User: The target is a bacterial short-chain dehydrogenase. Where does this 81-residue minibinder sit on it?

Target: MSLLKDKVAIVTGGNGGIGLGIAEGLADQGATIIIAARNEEKNKDAIKKNKFSSKDSETFKLDVNDQDSINNLMKFTTEKYGKIDILVNNAGISRRSDEPIYYLEMTGMML

Starting binder: MKRFEINIKNTGVRIVIYEDDDEITVNVYYPNGSVEEHVFDKSDLDSFDPPVIVFEIDPDGYPSDDPDFGDPTIQFNLKDE

Predicted structure:
């Protein structure tokens, strides 16, 4: 039995690296995954190659520097799925530089 | 008690979440052998709307060659419908 069945997870930066690994781990537990990142072709490739267990998984072209993009992601998710259960903040700037780290809260606000 | 496990593929990182009557415990197991434990008291969470737990994945606990890698955070909304 999938313990995250019926749960909806947004994974920012989920089209590669550790973000994709987290998305796959959540999907293995039955979660529906929204891959939210800037490169929509890579987002679609991530869903296609990985055959996530939920067929309702989607992509979203997200720019974490753009509050309207963030608001649209939250609106898209709540309109399509009715909720957001899990949020993975992985899109951002490397810790190995002085650049800002961007992340979202469940309300869709940038911190 | 609810228990589930998330394997972050290609990293060796494993997240195990336990819930009992009073607490939610998140254990993060790293391939270097270290373990991080995060304990959330449910009485503290009742004051938040939505009741959310938040924890980070420590990049020092697994190897990464990605120079754009940040500290992923994971938030769980605990409100059941």
């Amino acid at each position: 039995m999938s313990l995250l069945k019926d749960k909806v997870a947004i994974v920012t930066g989920g089209n590669g690296g550790i973000g994709l690994g987290i998305a796959e781990g959540l999907a293995d537990q039955g979660a529906t995954i929204i891959i939210a990142a800037r490169n929509e072709e890579k987002n679609k490739d991530a869903i296609k190659k990985n055959k996530f267990s939920s067929k309702d998984s989607e992509t979203f072209k997200l720019d974490v520097n753009d509050q309207d993009s963030i608001n649209n992601l939250m609106k898209f998710t709540t309109e399509k799925y009715g909720k957001i259960d899990i949020l993975v903040n992985n899109a951002g700037i490397s810790r190995r530089s002085d650049e800002p780290i961007y992340y979202l809260e469940m309300t869709g606000m940038m911190l | 008690m609810k228990r589930f496990e998330i394997n972050i593929k290609n990293t060796g990182v494993r997240i195990v979440i336990y819930e009992d009557d009073d607490e939610i415990t998140v254990n993060v197991y790293y391939p270097n052998g270290s373990v991080e434990e995060h304990v959330f008291d449910k009485s503290d969470l009742d004051s938040f709307d939505p009741p959310v737990i938040v924890f980070e994945i420590d990049p020092d606990g697994y190897p990464s060659d990605d120079p754009d890698f940040g500290d992923p955070t994971i938030q769980f909304n605990l409100k059941d419908e």

Expert: Binder strand 6 pairs with the target's backbone from D85 to N89, while strand 1 lies against the target helix running from I18 to Q29. All structures and binding effects here are computed predictions, not measurements. Each mutant builds on the best design so far, called the parent. Mutated residues belong to the binder, and the residues they touch belong to the target.

User: What happens with E5->K, I8->K, V52->I and D68->L?

Expert: E5's backbone hydrogen-bonds to Q29, I8 rests on G21 and I22, V52 meets M106, and D68 grazes G92. The mutant is predicted to weaken binding greatly and has no reliable pose. Burying lysine against the helix is a plausible cause.

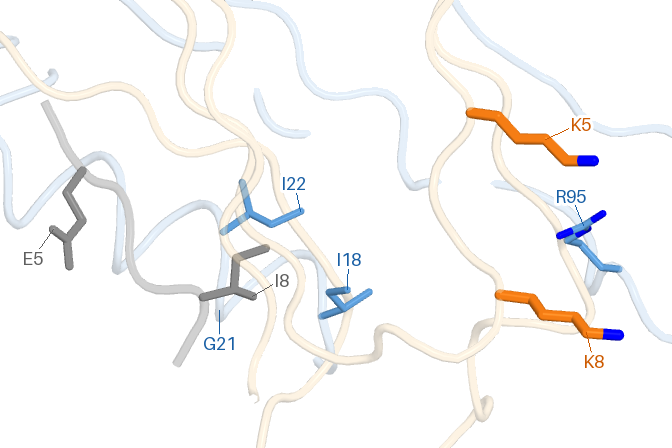
I8->K and E5->K overlaid on the parent's pose, with old side chains gray, new ones orange, and target I18, G21 and I22 blue. Here and below, any dashes link polar atoms that lie close in one sampled model; only those that persist from model to model count as bonds in the text.

User: And F4->Y, F69->M, D71->Y and P72->G?

Expert: F4 contacts L3 and L4, and P72 contacts I18 and N90. F69 skims I93 and R95, and D71 skims N89. The modelled interaction gets weaker. Y4 keeps its partners, M69 reaches I18, and Y71 meets I93 and R95, but G72 only brushes N89. Losing proline's packing and rigidity may outweigh the gains.

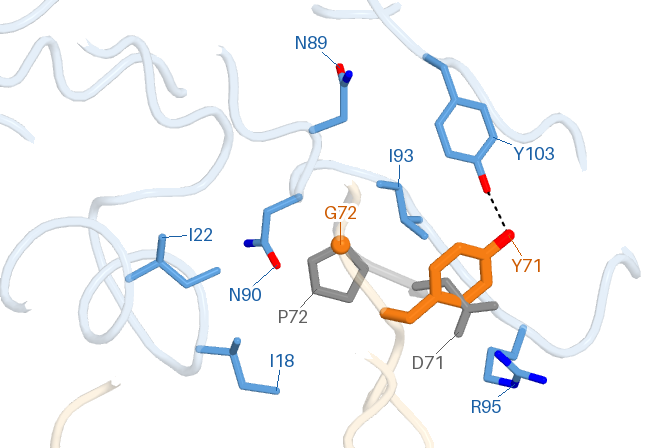
D71->Y and P72->G near target I18, N90, I93 and R95.

User: What about I6->N and P67->W?

Expert: I6 lies against G25 and L26, while P67 has no lasting contact. This pair is predicted to impair binding severely, leaving no dependable pose. Polar asparagine probably suits that nonpolar helix face poorly.

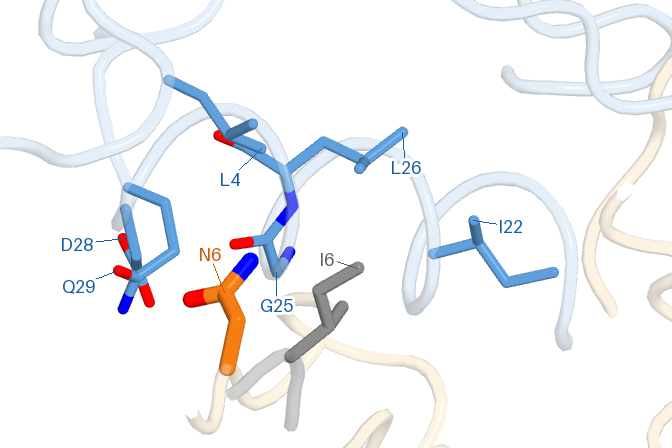
I6->N overlaid on the parent's pose, near target G25 and L26.

User: How do I8->E, I57->A, P67->H and T73->Q fare?

Expert: I8 sits on G21 and I22, I57 grazes I18, P67 lacks a partner, and T73 pairs backbones with N89. The modelled interaction gets much weaker, with placement uncertain. A charge at position 8 is again a suspect, though it is not isolated.

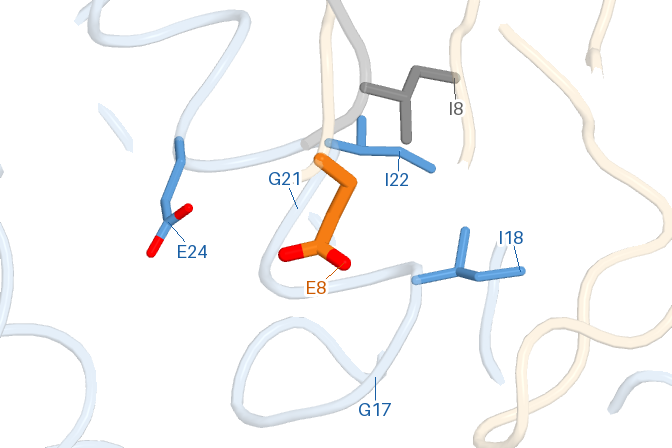
I8->E near target G21, I22 and E24.

User: What do P67->N and F69->L do?

Expert: P67 has no steady partner, and F69 lightly touches I93 and R95. Predicted binding is about unchanged, so the parent stays. N67 brushes R96, L69 meets S94, and binder I57 gains I22, apparently to little effect.

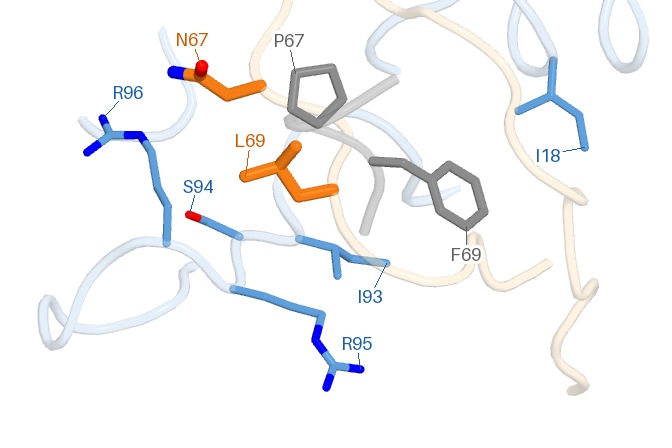
F69->L and P67->N near target S94 and R96.

User: Consider P72->R, I74->F, Q75->F and N77->K.

Expert: P72 contacts I18 and N90, and I74 contacts V88. Q75 pairs with L87 and hydrogen-bonds to the backbone of L104 and M106; N77 pairs with D85 and bonds to I84's backbone. These mutations are predicted to weaken binding sharply. No trustworthy pose emerges, perhaps because bulkier side chains disrupt the strand pairing.

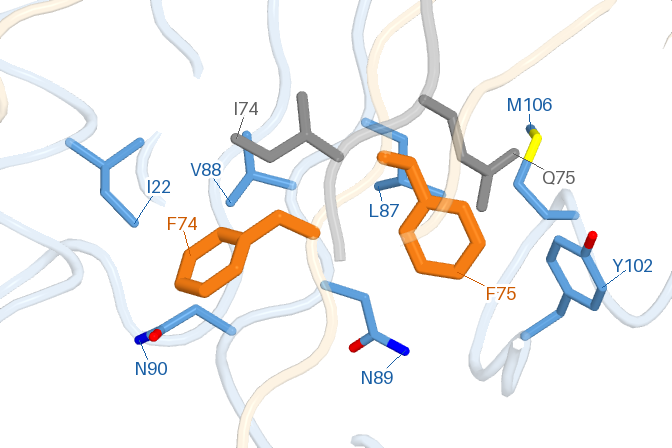
Q75->F and I74->F near target L87, V88 and M106.

User: And R3->Q with P67->L?

Expert: R3 grazes L3, and P67 makes no regular contact. The modelled interaction stays about level, and neither mutation is kept. Q3 brushes M1 and L3, while L67 reaches I18. Both positions seem peripheral.

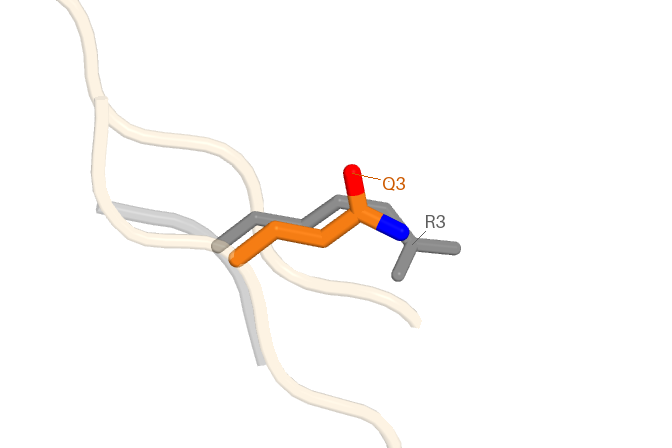
R3->Q, with no target residue close enough to draw.

User: What about N7->D, V52->D, D68->A and F69->V?

Expert: V52 rests on M106. The others touch lightly: N7 at G21 and G25, D68 at G92, and F69 at I93 and R95. The set is predicted to impair binding greatly, with no reliable pose. Aspartate beside the target's methionine may be costly, since it must shed water without gaining a polar partner.

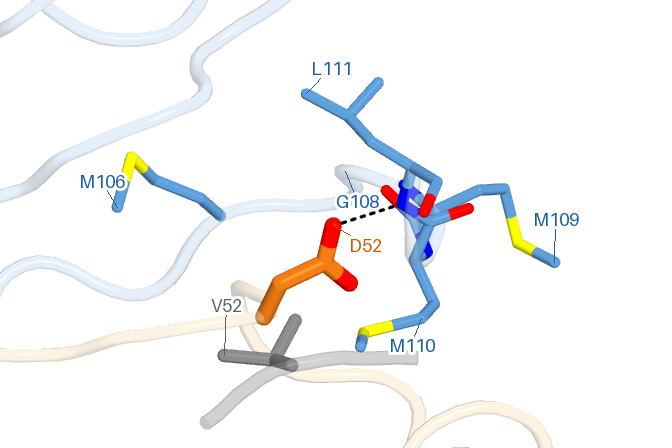
V52->D near target M106, M110 and L111.

User: What follows from I8->V, P50->N, F69->D and Q75->Y?

Expert: I8 covers G21 and I22, P50 grazes M106, and F69 skims I93 and R95. Q75 bonds to the backbones of L87, L104 and M106. This mutant is predicted to strengthen binding and becomes the parent. V8 adds I18, N50 meets L111, and Y75 keeps the L87 pairing while contacting Y103. D69 nestles against G17 and I18, hydrogen-bonding to I18's backbone. Binder T11 and I57 also gain helix contacts. Aspartate suits the exposed amides at a helix's start, which may help, but no mutation can be credited alone.

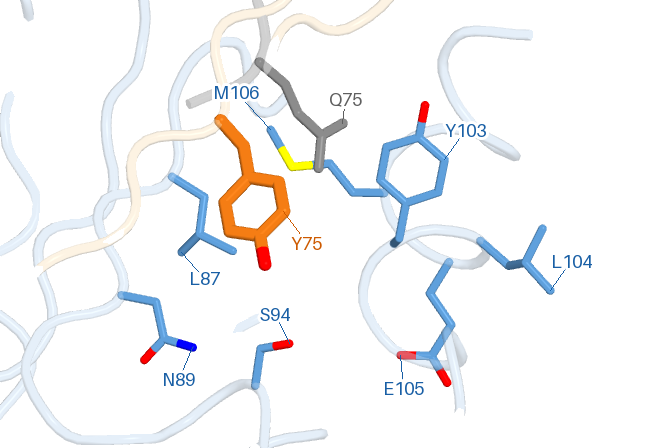
Q75->Y near target L87, Y103 and M106.

User: How about N50->L and D71->Q?

Expert: N50 contacts L111, and D71 brushes N89 and N90. Predicted binding hardly changes, so the parent stands. L50 loses its contact, Q71 grazes N89, and binder T11 leaves I18, suggesting those contacts contribute little.

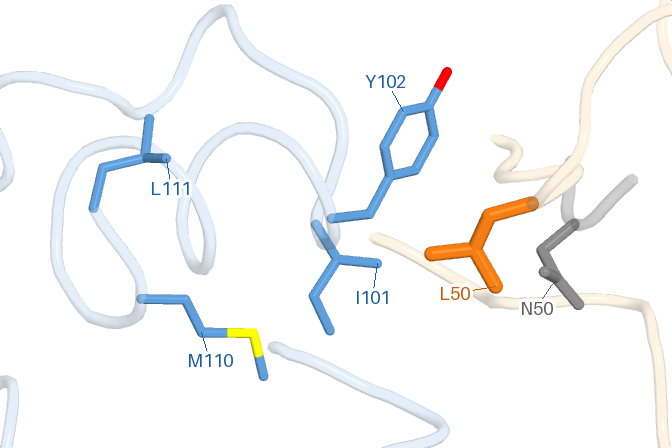
N50->L near target M110 and L111.

User: And N10->K, T11->H, E19->I and D80->S?

Expert: N10 grazes E24, T11 touches I18, E19 has no steady contact, and D80 forms a salt bridge with K7. The combination is predicted to improve binding and is carried forward. H11 spans G17 and I18, while S80 hydrogen-bonds to D85 and, through its backbone, K7. K10 and I19 have no stable partners. Broader helix coverage and the new bonds may outweigh binder V8 losing I18 and binder K9 losing G21 and E24.

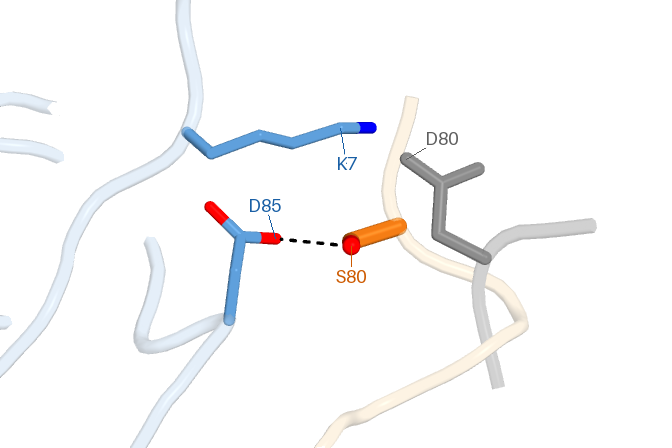
D80->S near target K7 and D85.

User: What do F4->I, V8->M, E56->W and I74->V do?

Expert: F4 meets L3 and L4, V8 meets G21 and I22, and I74 meets I22 and V88. E56 lacks a steady partner. The modelled interaction gets far weaker, without a dependable pose. Reshaping several nonpolar contacts together may spoil their fit.

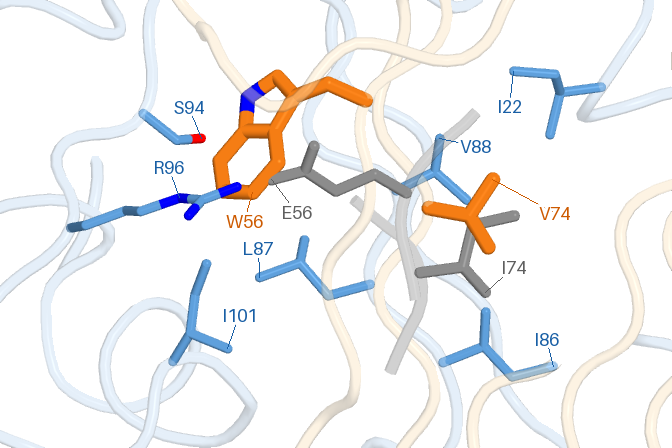
E56->W and I74->V near target I22, I86 and V88.

User: Consider F4->I, D69->E, Y75->W and N77->S.

Expert: F4 contacts L3 and L4, D69 holds G17 and I18, Y75 lies on L87 and M110, and N77 pairs with D85. This is predicted to weaken binding greatly. The pose shifts: I4 keeps its partners and adds Q29, but E69, W75 and S77 disengage. Losing both strand pairing and the helix-start bond is a likely explanation.

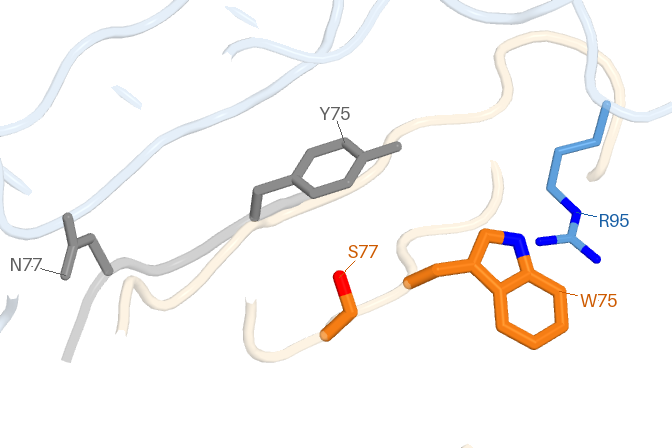
Y75->W and N77->S near target R95, with the parent overlaid on the new pose.

User: What about H11->Y, D65->S, P72->M and I74->A?

Expert: H11 covers G17 and I18, and D65 grazes G17. P72 contacts I18, I22 and N90, while I74 contacts I22 and V88. The modelled interaction becomes much weaker, and the binder docks differently. Y11 retains its partners and S65 has none, while M72 moves to A91 and G92, and A74 to I93. Proline and isoleucine may be what holds the strand in register.

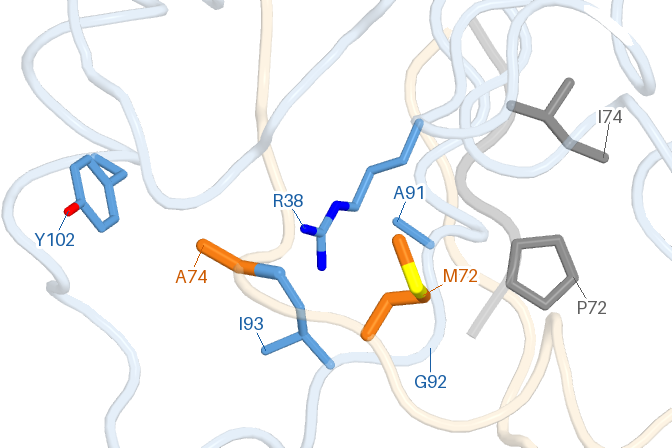
P72->M and I74->A near target A91, G92 and I93, with the parent overlaid on the new pose.

User: And H11->R, N50->T, D71->S and Y75->L?

Expert: H11 sits on G17 and I18, and Y75 on L87 and M110. N50 skims M110 and L111, and D71 skims N89. Predicted binding is similar, so the parent remains. In a shifted pose, R11 keeps its partners, T50 meets M110, and S71 meets R96. L75 still pairs with L87, suggesting that an aromatic ring is dispensable there.

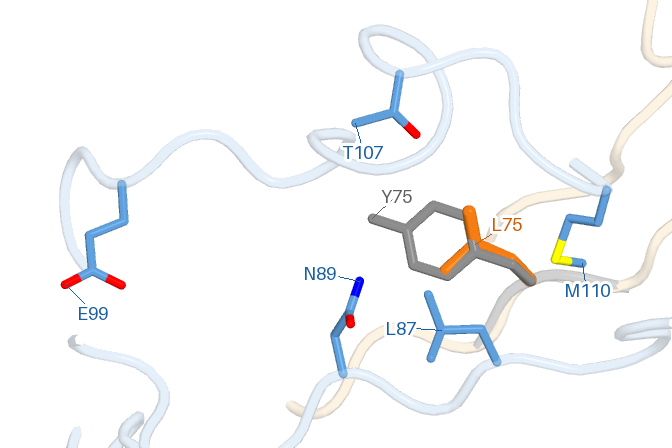
Y75->L near target L87 and M110.

User: How do E5->P, N50->S, P72->L and Y75->L fare?

Expert: E5's backbone bonds to Q29, and N50 brushes M110 and L111. P72 contacts I18, I22 and N90, and Y75 contacts L87 and M110. The mutant is predicted to impair binding. P5 and L75 keep their backbone bonds, S50 grazes G108, and L72 adds V88, while binder S80 loses its backbone bond to K7. These contacts do not clearly explain the decline.

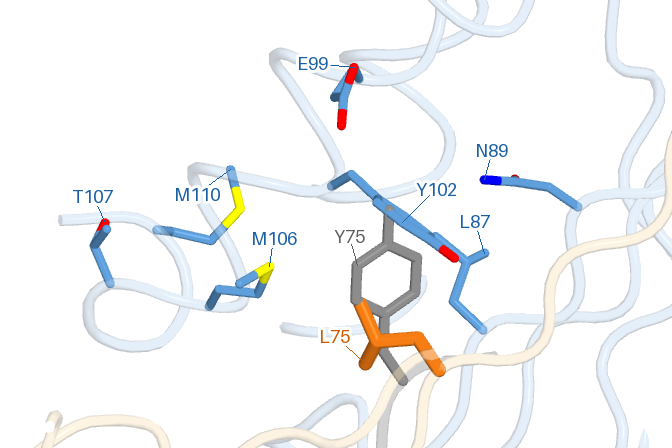
Y75->L near target L87, M106 and M110.

User: What happens with F4->W, P72->G, F76->Y and S80->G?

Expert: F4 touches L3 and L4; P72 touches I18, I22 and N90; F76 rests on I86; and S80 bonds to K7 and D85. The modelled interaction gets far weaker, with no credible pose. Flexible glycines, a bulky tryptophan or a buried hydroxyl could each contribute.

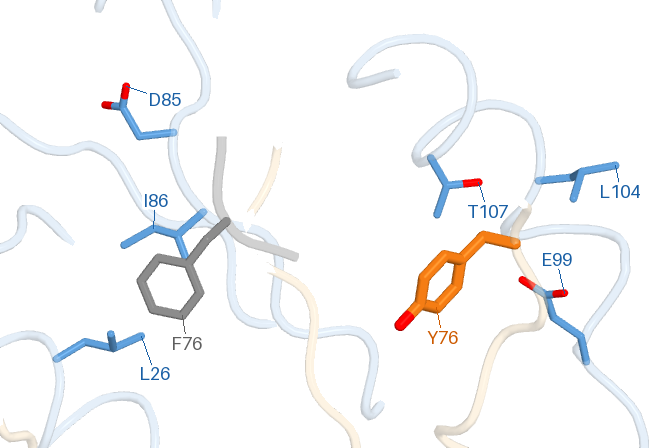
F76->Y overlaid on the parent's pose, near target L26 and I86.

User: And N50->S, Y62->W, D66->N and S80->T?

Expert: N50 skims M110 and L111, Y62 contacts I18, D66 contacts G17, and S80 bonds to K7 and D85. Together they are predicted to weaken binding. S50 reaches M109 and W62 keeps I18, but N66 only grazes G17, and T80 only grazes K7. The lost hydrogen bonds may outweigh a new salt bridge from binder K10 to E24.

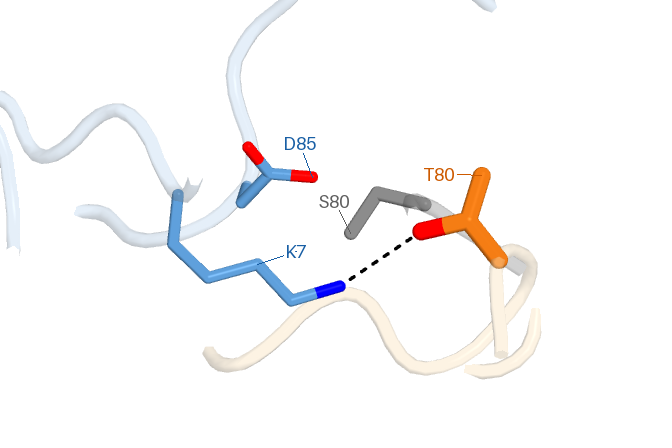
S80->T near target K7 and D85.

User: What about F4->Y and F40->Y?

Expert: F4 lies against L3 and L4, while F40 has no steady contact. The modelled interaction gets stronger, and both mutations are kept. Y4 retains the leucines, and Y40 stays off the interface. Binder E81 gains a salt bridge with K7, as binder S80 loses its backbone bond to K7 and its packing against D85. The tyrosines' own contacts do not explain the gain. F4->Y also appears in an earlier mutant predicted to bind more weakly, where its companions may be responsible.

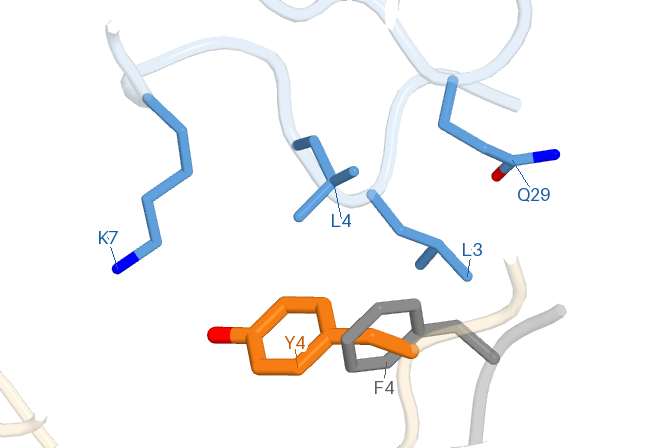
F4->Y near target L3, L4, K7 and Q29.

User: Which design is best overall?

Expert: That last mutant, which is predicted to bind far better than the start. It carries F4->Y, I8->V, N10->K, T11->H, E19->I, F40->Y, P50->N, F69->D, Q75->Y and D80->S.

Final binder: MKRYEINVKKHGVRIVIYIDDDEITVNVYYPNGSVEEHVYDKSDLDSFDNPVIVFEIDPDGYPSDDPDDGDPTIYFNLKSE

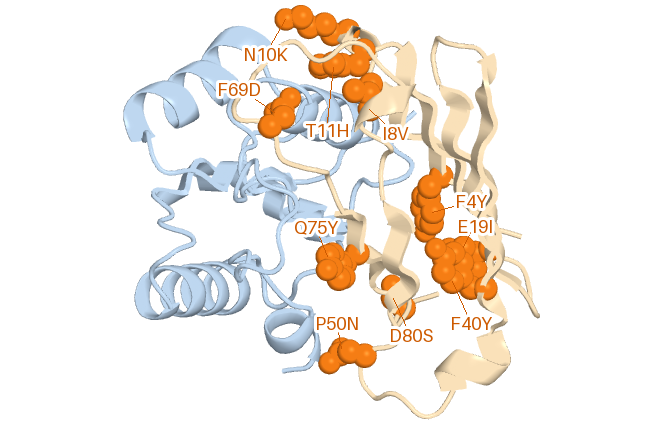
The final complex, with the target pale blue, the binder pale orange, and side chains that differ from the start as orange spheres.

User: What does this target want from a binder?

Expert: The predictions favor backbone pairing from binder T73, Y75 and N77 to target N89, L87 and D85. Nonpolar side chains support it: binder P72 against I18 and I22, I74 against V88, and F76 against I86. Position 75 appears to accept leucine as well as tyrosine.

They also favor phenylalanine or tyrosine at binder position 4 against the target's leucines, branched nonpolar residues at 6 and 8 along the helix, and valine at 52 beside M106. At the edges, the favored design puts binder H11 and D69 against G17 and I18, K9 opposite D28, and S80 and E81 beside K7.

Because the mutations come in groups, single-position lessons remain inferences. With that caution, the predictions argue against polar or charged residues at binder positions 6, 8 and 52, against replacing P72 or N77, and against making I74 larger or smaller.